Antibody Fv variants against ExbD/TolR

Target, the Stenotrophomonas biopolymer transport protein ExbD/TolR (possibly a single domain): MSVLVNAEGRYFINDQEVLRNDVESVKRTIVQVAGDDREQTVLLRADARTPYQAVVTVQDALGQLGFRRIAIATAPDVAQ

Starting Fv: VH: EVQLQQSGPVLVKPGASVKISCKASGYNFLRNQVHWVRQSNGKSLEWIGRIKIRYGTPSYKHNFKDKASLTVDKSSSTAYMELHSLTSEDSAVYYCARFLLLYWGQGTTLTVSS VL: QAVVTQESALTTSPGETVTLTCRSSTGAVADNHIPNWVQEKPDHLFTGLIAGVTLRRPGVPARFSGSLIGDKAALTITGAQTEDEAIYFCALENSDTTVFGGGTKLTVL

This is the structural model for those sequences.
């Protein structure tokens, strides 16, 4: 599963935008995409200008859902 | 609509085995686990075990390891729990549940009576 | 061998805020547990409310919220209603097993 937090602090999960910018909506979208496959490695991509709090929000959401492996990468390609 | 449809009530004698089914319906894509839980005589809930549907990999609470056998039929989206060597202490309502316990079956009443 | 502890009973009134707690015998809930909350209503009607600390099941009223408070998981009902009278179970999940608490009987008078 791929998670993108763009420079504006908007969230994309496998290129699907999370329409509401809150932790519950992020969690719901993660669950829709990944289900109970919590042993997979999640690729978390962020821009250099991405607000730190937005990245923390995603990391917390993943942790609270039981995802144990998060790989963080600075991704230059922001699909809009 | 996510639904978990369990098999009907069962009355058996001590020493018997039974197999309870849990058929999932609705959408699909969720890579799910099925949890099995029981409630005896208005007591607290006991977690029995879970099975990862995709892999068919079970995990059991220690005291149920020799009592229960969890399996899945992927083609029918159905999970099964077989209970062995039944005694009157196994009389309970048995539930299947999925996805972090958010969705529950209607329950299957098991009565073990001589 | 974790023991999960909940209040045995709580009483509240319509419109009040009530918080139910869930504790693990092995340490802080946040360390290795994913808290889940389940409602039992009469005739063995089980409804999952909250998973993954805060994730509300679609269709569960917004007055139900989950959180972590200190070492415990918490379920808060903001503006309790008479239909919220039920037994509430906490379940703490790790990678291998799930352990249920004894349940909290909530009375709404």
């Amino acid at each position: 599963m791929s998670v993108l937090v763009n420079a504006e602090g908007r969230y994309f999960i496998n290129d699907q935008e999370v329409l509401r910018n809150d932790v519950e909506s992020v969690k719901r979208t993660i669950v829709q995409v990944a289900g109970d496959d919590r042993e997979q490695t999640v690729l978390l991509r962020a821009d250099a200008r991405t607000p730190y709090q937005a990245v923390v929000t995603v990391q917390d959401a993943l942790g609270q859902l039981g995802f144990r492996r998060i790989a963080i990468a600075t991704a230059p390609d922001v699909a809009q | 609509e996510v639904q978990l449809q369990q098999s009907g009530p069962v009355l058996v004698k001590p020493g018997a085995s039974v197999k309870i089914s849990c058929k999932a319906s609705g959408y699909n894509f969720l890579r799910n686990q099925v949890h099995w839980v029981r409630q005896s005589n208005g007591k607290s809930l006991e977690w029995i075990g879970r099975i990862k549907i995709r892999y068919g990999t079970p995990s059991y609470k220690h005291n149920f390891k020799d009592k229960a056998s969890l399996t899945v039929d992927k083609s029918s989206s159905t999970a099964y729990m077989e209970l062995h060597s039944l005694t009157s202490e196994d009389s309970a309502v048995y539930y299947c549940a999925r996805f972090l316990l958010l969705y529950w079956g209607q329950g299957t009443t098991l009565t073990v009576s001589s | 061998q974790a023991v999960v502890t909940q209040e045995s009973a709580l009483t509240t009134s319509p419109g009040e805020t009530v918080t139910l707690t869930c504790r693990s015998s092995t340490g802080a809930v946040a360390d290795n547990h994913i808290p889940n909350w389940v409602q039992e209503k009469p005739d063995h009607l089980f409804t999952g409310l909250i998973a993954g600390v805060t994730l509300r099941r679609p269709g569960v009223p917004a007055r139900f919220s989950g959180s972590l408070i200190g070492d415990k998981a918490a379920l808060t009902i903001t503006g309790a209603q008479t239909e919220d009278e039920a037994i509430y179970f906490c379940a703490l999940e790790n990678s291998d097993t799930t352990v249920f608490g004894g349940g909290t009987k909530l009375t709404v008078l």

The site comprised helical residues E24, K27, R28, V31, Q32, V33, Q64 and L65, and loop residues G35, D36, R38, E39 and G66. Target residues carry no prefix, while H: and L: mark the antibody's heavy and light chains, each numbered sequentially. Initially the heavy chain met V31, D36 and E39, CDR-L2 met K27, R28 and Q64, and CDR-L1 and CDR-L3 reached G66 and R38, respectively.

All structures and effects here were computed, and none was measured. Each variant was compared with the parent sequence, the best design up to that point.

1. H:F99I/L:V53I/L:S95H was predicted to bind worse. H:F99 in CDR-H3 had rested against V31 and D36, which the smaller isoleucine only grazed. L:I53 kept the contact with Q64, and L:H95 gained a hydrogen bond to R68. Losing the ring's packing may have outweighed that bond, although the mutations were not separated.

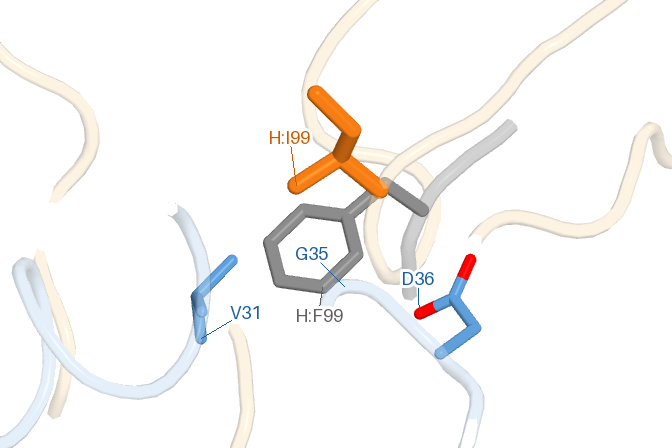
H:F99I beside target V31, G35 and D36, with the old side chain gray, the new one orange and target residues blue. Dashes in these pictures mark polar contacts in a single prediction; a bond that most other predictions lack is treated as absent in the text.

2. H:K52R/L:L55F/L:R56Y gave a large predicted loss, and the complex could not be modelled reliably. In the parent sequence, H:K52 of CDR-H2 formed a salt bridge with E39. In CDR-L2, L:L55 lay against R28 and L:R56 brushed E24 and R28. Two adjacent aromatic rings may have crowded this helix, but any of the three mutations could have contributed.

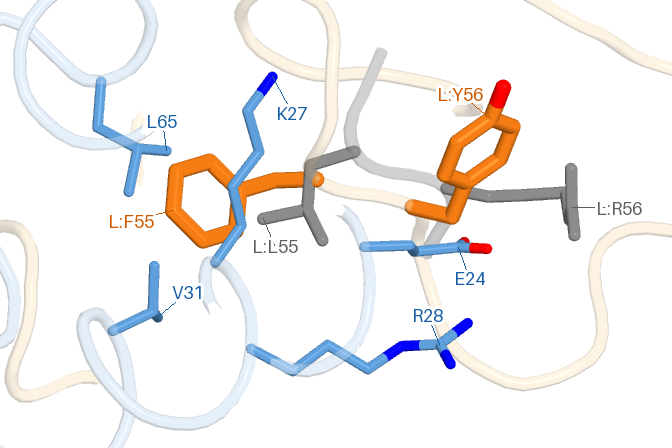
L:L55F and L:R56Y overlaid on the parent pose, near target E24, K27 and R28.

3. H:Q33L/L:V53D/L:E93Y was predicted to bind far worse and had no dependable binding geometry. H:Q33 in CDR-H1 had contacted D36, L:V53 had packed against Q64, and L:E93 in CDR-L3 had paired with R38. The mutations put a hydrocarbon beside a carboxylate, introduced charge at a packing position and removed a salt bridge, each a plausible cost.

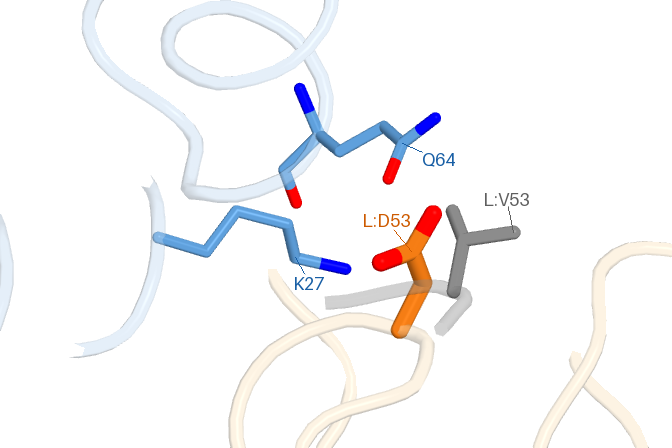
L:V53D with target K27 and Q64.

4. L:I34L/L:T54K was predicted to destabilize the complex strongly, leaving its arrangement uncertain. L:I34 in CDR-L1 had sat against G66, and L:T54 in CDR-L2 had hydrogen-bonded to K27. Lysine removed that hydroxyl and could have repelled K27, though the different branching of leucine may also have mattered.

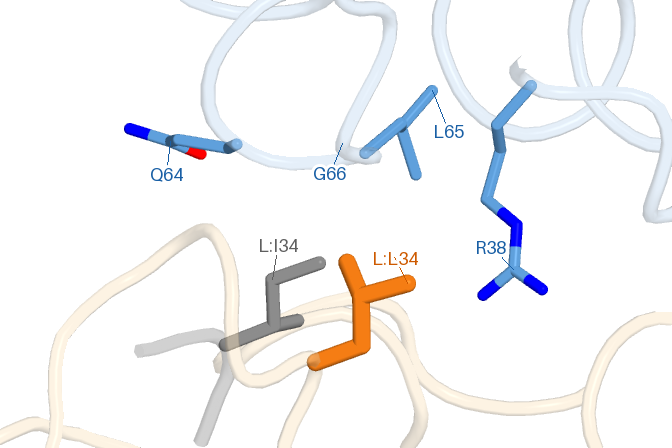
L:I34L with target R38, Q64, L65 and G66.

5. For H:R31D/H:N32T/L:E93L, the predicted loss was large and no credible pose emerged. H:R31 in CDR-H1 had made a main-chain hydrogen bond with D36, which H:N32 only skimmed. Aspartate could in principle keep that bond, but it would bring negative charge toward an acidic loop. Leucine also removed the carboxylate that paired L:E93 with R38.

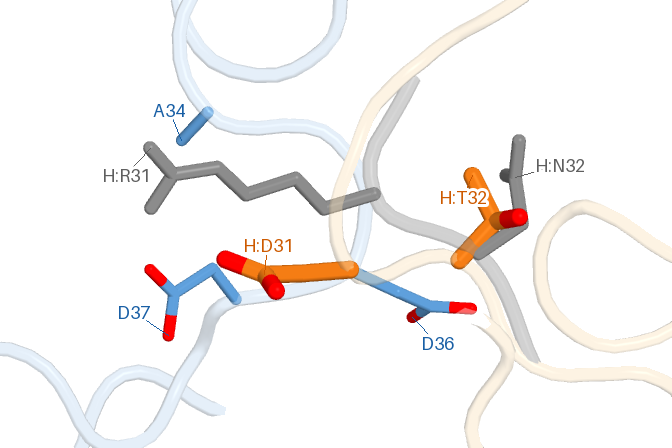
H:R31D and H:N32T overlaid on the parent pose, near target A34, D36 and D37.

6. L:R56Y alone was predicted to be very harmful, and the Fv could not be placed with confidence. The arginine's light contact with E24 and R28 did little to explain so large an effect, though its charge may have complemented E24. This mutation could by itself account for variant 2, leaving H:K52R and L:L55F unjudged.

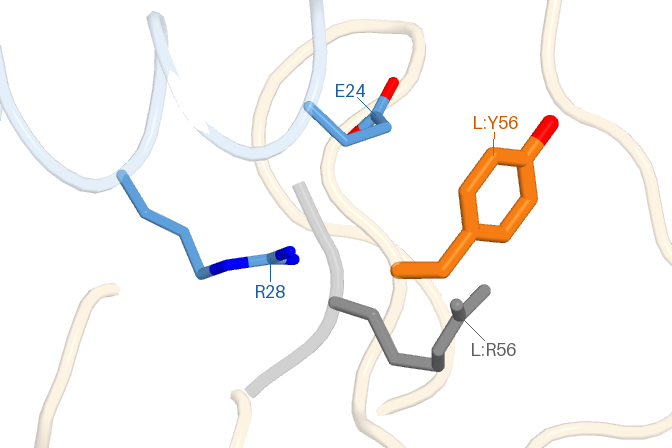
L:R56Y with target E24 and R28.

7. H:K52Y was predicted to bind much worse, again without a reliable pose. Neutral tyrosine could not reproduce the lysine's salt bridge with E39, suggesting that positive charge was useful at this edge of the acidic loop.

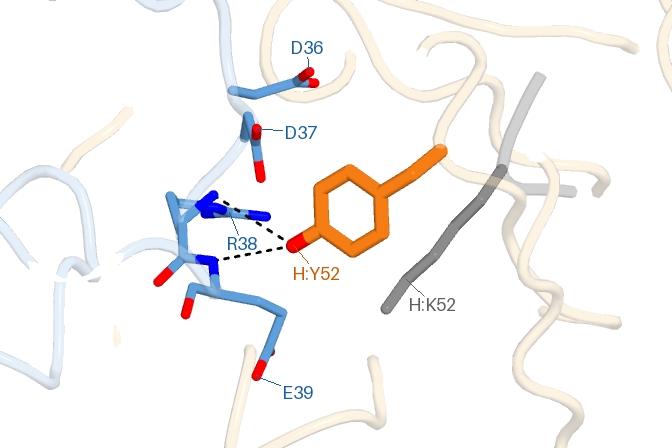
H:K52Y with target D36, D37, R38 and E39.

8. H:L100R/L:G52A brought a predicted loss. H:L100 in CDR-H3 had only grazed D36 and R38, whereas arginine formed a salt bridge with D36, hydrogen-bonded to D36 and the L65 backbone, and packed against R38 and L65. However, it also placed positive charge close to R38, and L:I34 lost contact with G66. L:A52 retained the glycine's backbone bond to K27. Repulsion or displacement may have outweighed the added contacts.

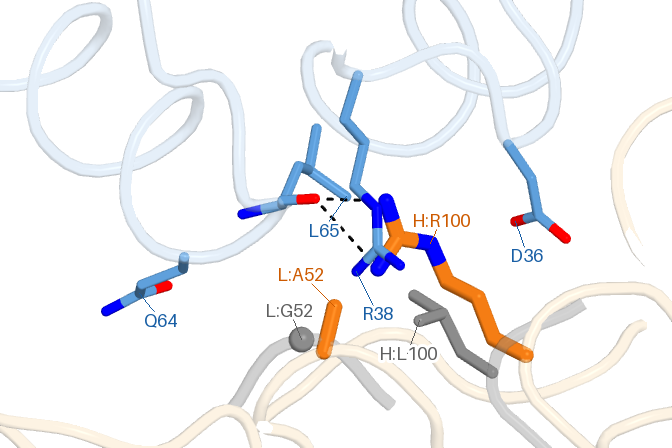
H:L100R and L:G52A with target D36, R38, Q64 and L65.

9. L:I34V was predicted to bind better and became the parent sequence. With one carbon fewer, this CDR-L1 residue packed against L65 instead of G66. Valine kept the β-branch of isoleucine, and its shorter reach may have let the loop settle against a more hydrophobic partner.

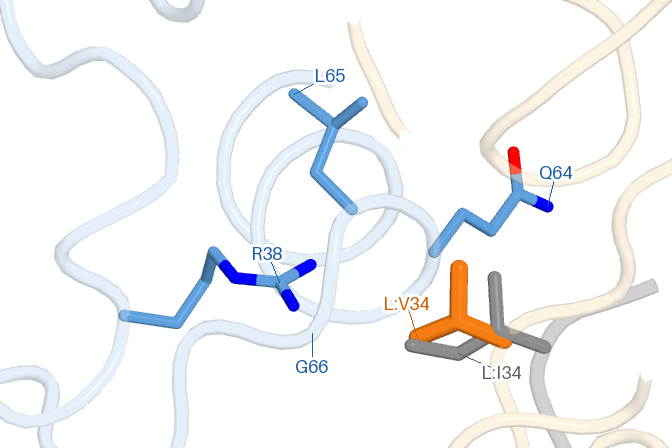
L:I34V with target R38, Q64, L65 and G66.

10. H:L100Y/H:L102E/L:R57W produced a large predicted loss, with no well-defined complex. H:L100 now packed against D36 and R38 in the parent sequence, while H:L102 and L:R57 had no consistent target contact. Tyrosine may have been too bulky, or the other mutations may have disturbed CDR-H3 and CDR-L2 indirectly.

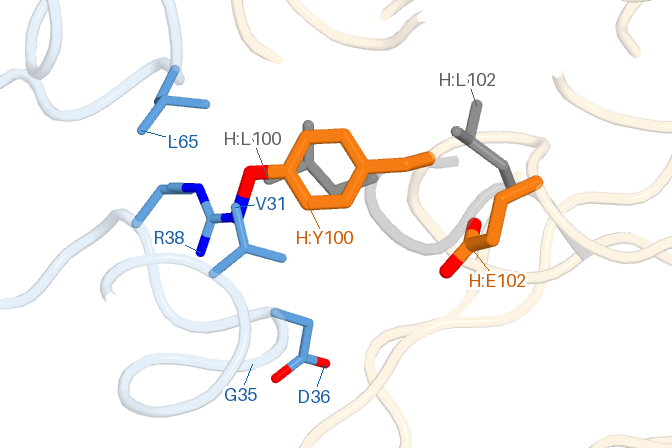
H:L100Y and H:L102E with target V31, G35, D36, R38 and L65.

11. H:K52Y, now on the L:I34V background, was predicted to be harmful, though this time a pose was retained. The salt bridge with E39 gave way to glancing contact with D36 and E39. H:R31 gained a main-chain bond with D37, but H:Q33 lost its backbone bond to D36. Both backgrounds thus favored lysine over tyrosine.

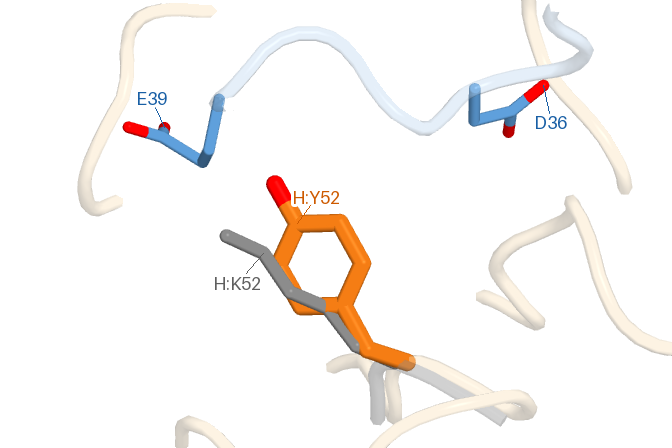
H:K52Y with target D36 and E39.

12. H:L100H/L:R56Q was predicted to destabilize the complex greatly, and its geometry remained unresolved. A polar ring replaced the leucine lying against D36 and R38, and glutamine removed the charge of an arginine that only brushed R28. Given variant 6, losing L:R56 was as plausible a cause as losing H:L100.

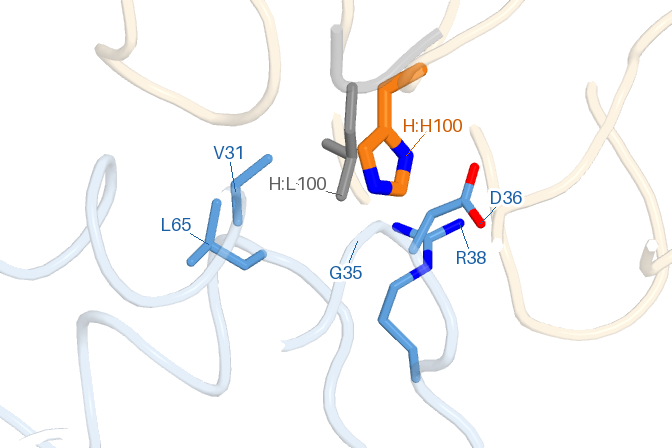
H:L100H overlaid on the parent pose, near target V31, D36, R38 and L65.

13. L:N32K/L:T97Y gave a predicted gain, and both mutations were carried forward. Neither position, in CDR-L1 and CDR-L3 respectively, touched the target consistently before or after, so direct contacts did not explain the result. An indirect effect on loop shape or chain pairing was possible.

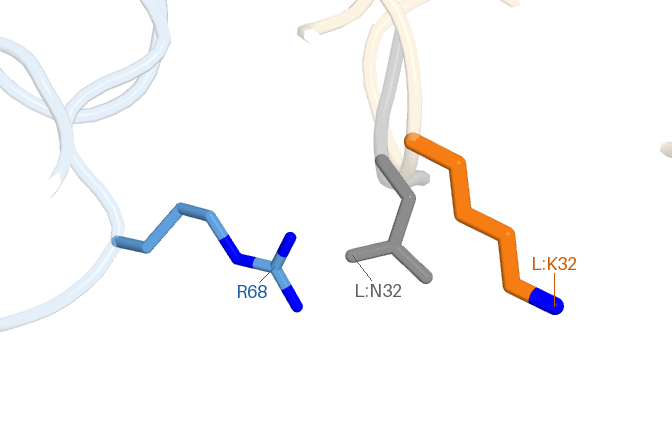
L:N32K with target R68.

14. H:L100K was predicted to bind far worse and yielded no trustworthy pose. In the new parent sequence, the leucine packed against V31. Lysine presumably brought an unfavorable charge to this hydrophobic contact near R38. The single mutation gave the clearest support for leucine here, consistent with the losses in variants containing arginine, tyrosine or histidine.

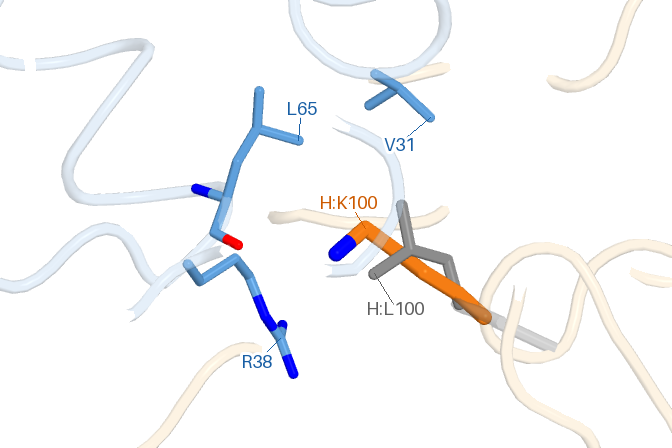
H:L100K overlaid on the parent pose, near target V31, R38 and L65.

15. H:R31K/H:N32F/L:P35V was predicted to stabilize the complex, and all three mutations entered the parent sequence. H:K31 kept the arginine's hydrogen bonds to the V33 and D36 backbones and added one to that of Q32. Where H:N32 had skimmed D36, phenylalanine packed against V31 and G35. Position L:35 stayed out of steady contact, and the salt bridge between L:E93 and R38 disappeared. The added packing and backbone bonding probably compensated, though no mutation could be credited individually.

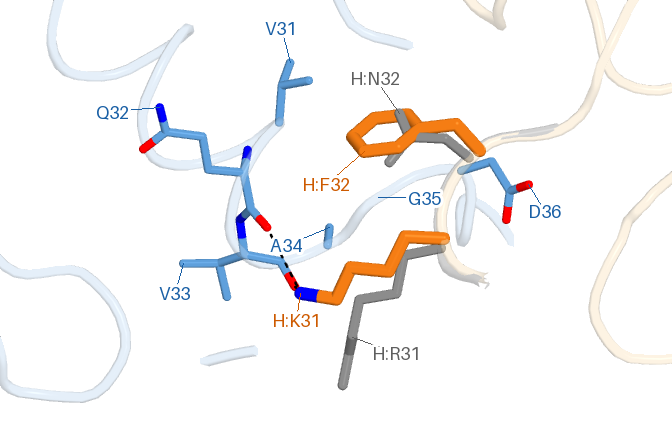
H:R31K and H:N32F with target V31, Q32, V33, G35 and D36.

16. H:F99P/L:P58A/L:S95H led to a large predicted loss. H:F99 had covered G35, D36 and R38, but proline only grazed the latter two, and L:A58 lost the proline's faint contact with R28. L:H95 packed against and hydrogen-bonded to E39 and R68, whereas serine had merely brushed E39. H:Q33 also gained a hydrogen bond to D36, and L:E93 again paired with R38. As in variant 1, new polar contacts apparently failed to offset losing the ring, and proline may also have distorted CDR-H3.

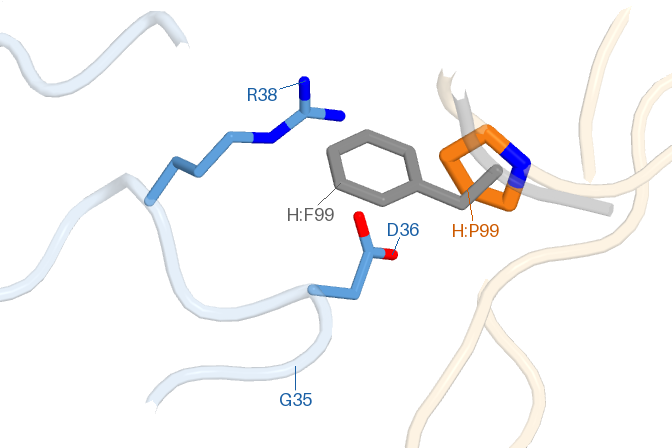
H:F99P with target G35, D36 and R38.

Variant 15 was the best design overall, carrying H:R31K/H:N32F/L:N32K/L:I34V/L:P35V/L:T97Y. It had a confidently modelled interface and was predicted to bind far better than the starting Fv.

Final Fv: VH: EVQLQQSGPVLVKPGASVKISCKASGYNFLKFQVHWVRQSNGKSLEWIGRIKIRYGTPSYKHNFKDKASLTVDKSSSTAYMELHSLTSEDSAVYYCARFLLLYWGQGTTLTVSS VL: QAVVTQESALTTSPGETVTLTCRSSTGAVADKHVVNWVQEKPDHLFTGLIAGVTLRRPGVPARFSGSLIGDKAALTITGAQTEDEAIYFCALENSDYTVFGGGTKLTVL

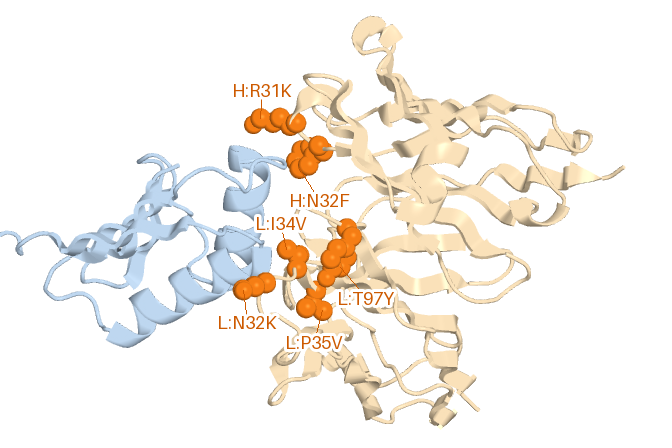
The final complex, with the target pale blue, the binder pale orange and side chains that differ from the start as orange spheres.

Against this target, the predictions favored hydrophobic packing framed by hydrogen bonds. The stretch from V31 to R38 was best served by aromatic rings at H:32 and H:99 and leucine at H:100, with H:K31 and H:Q33 bonding to the same stretch. Small branched side chains at L:34 and L:53 suited L65 and Q64. Along the E24–R28 helix, the favored design used the L:G52 backbone and L:T54 to bond to K27, and L:L55 for packing. Its L:R56 formed a salt bridge with E24 and backbone bonds to E24 and R28. Lysine was preferred to tyrosine at H:52, although its salt bridge with E39 was not among the final contacts.

The predictions argued most directly against lysine at H:100 and tyrosine at H:52 or L:56. Combined mutations also cautioned against removing the H:F99 ring, or placing like charges near K27 or the acidic loop. Extra polar contacts were not enough when packing elsewhere was lost.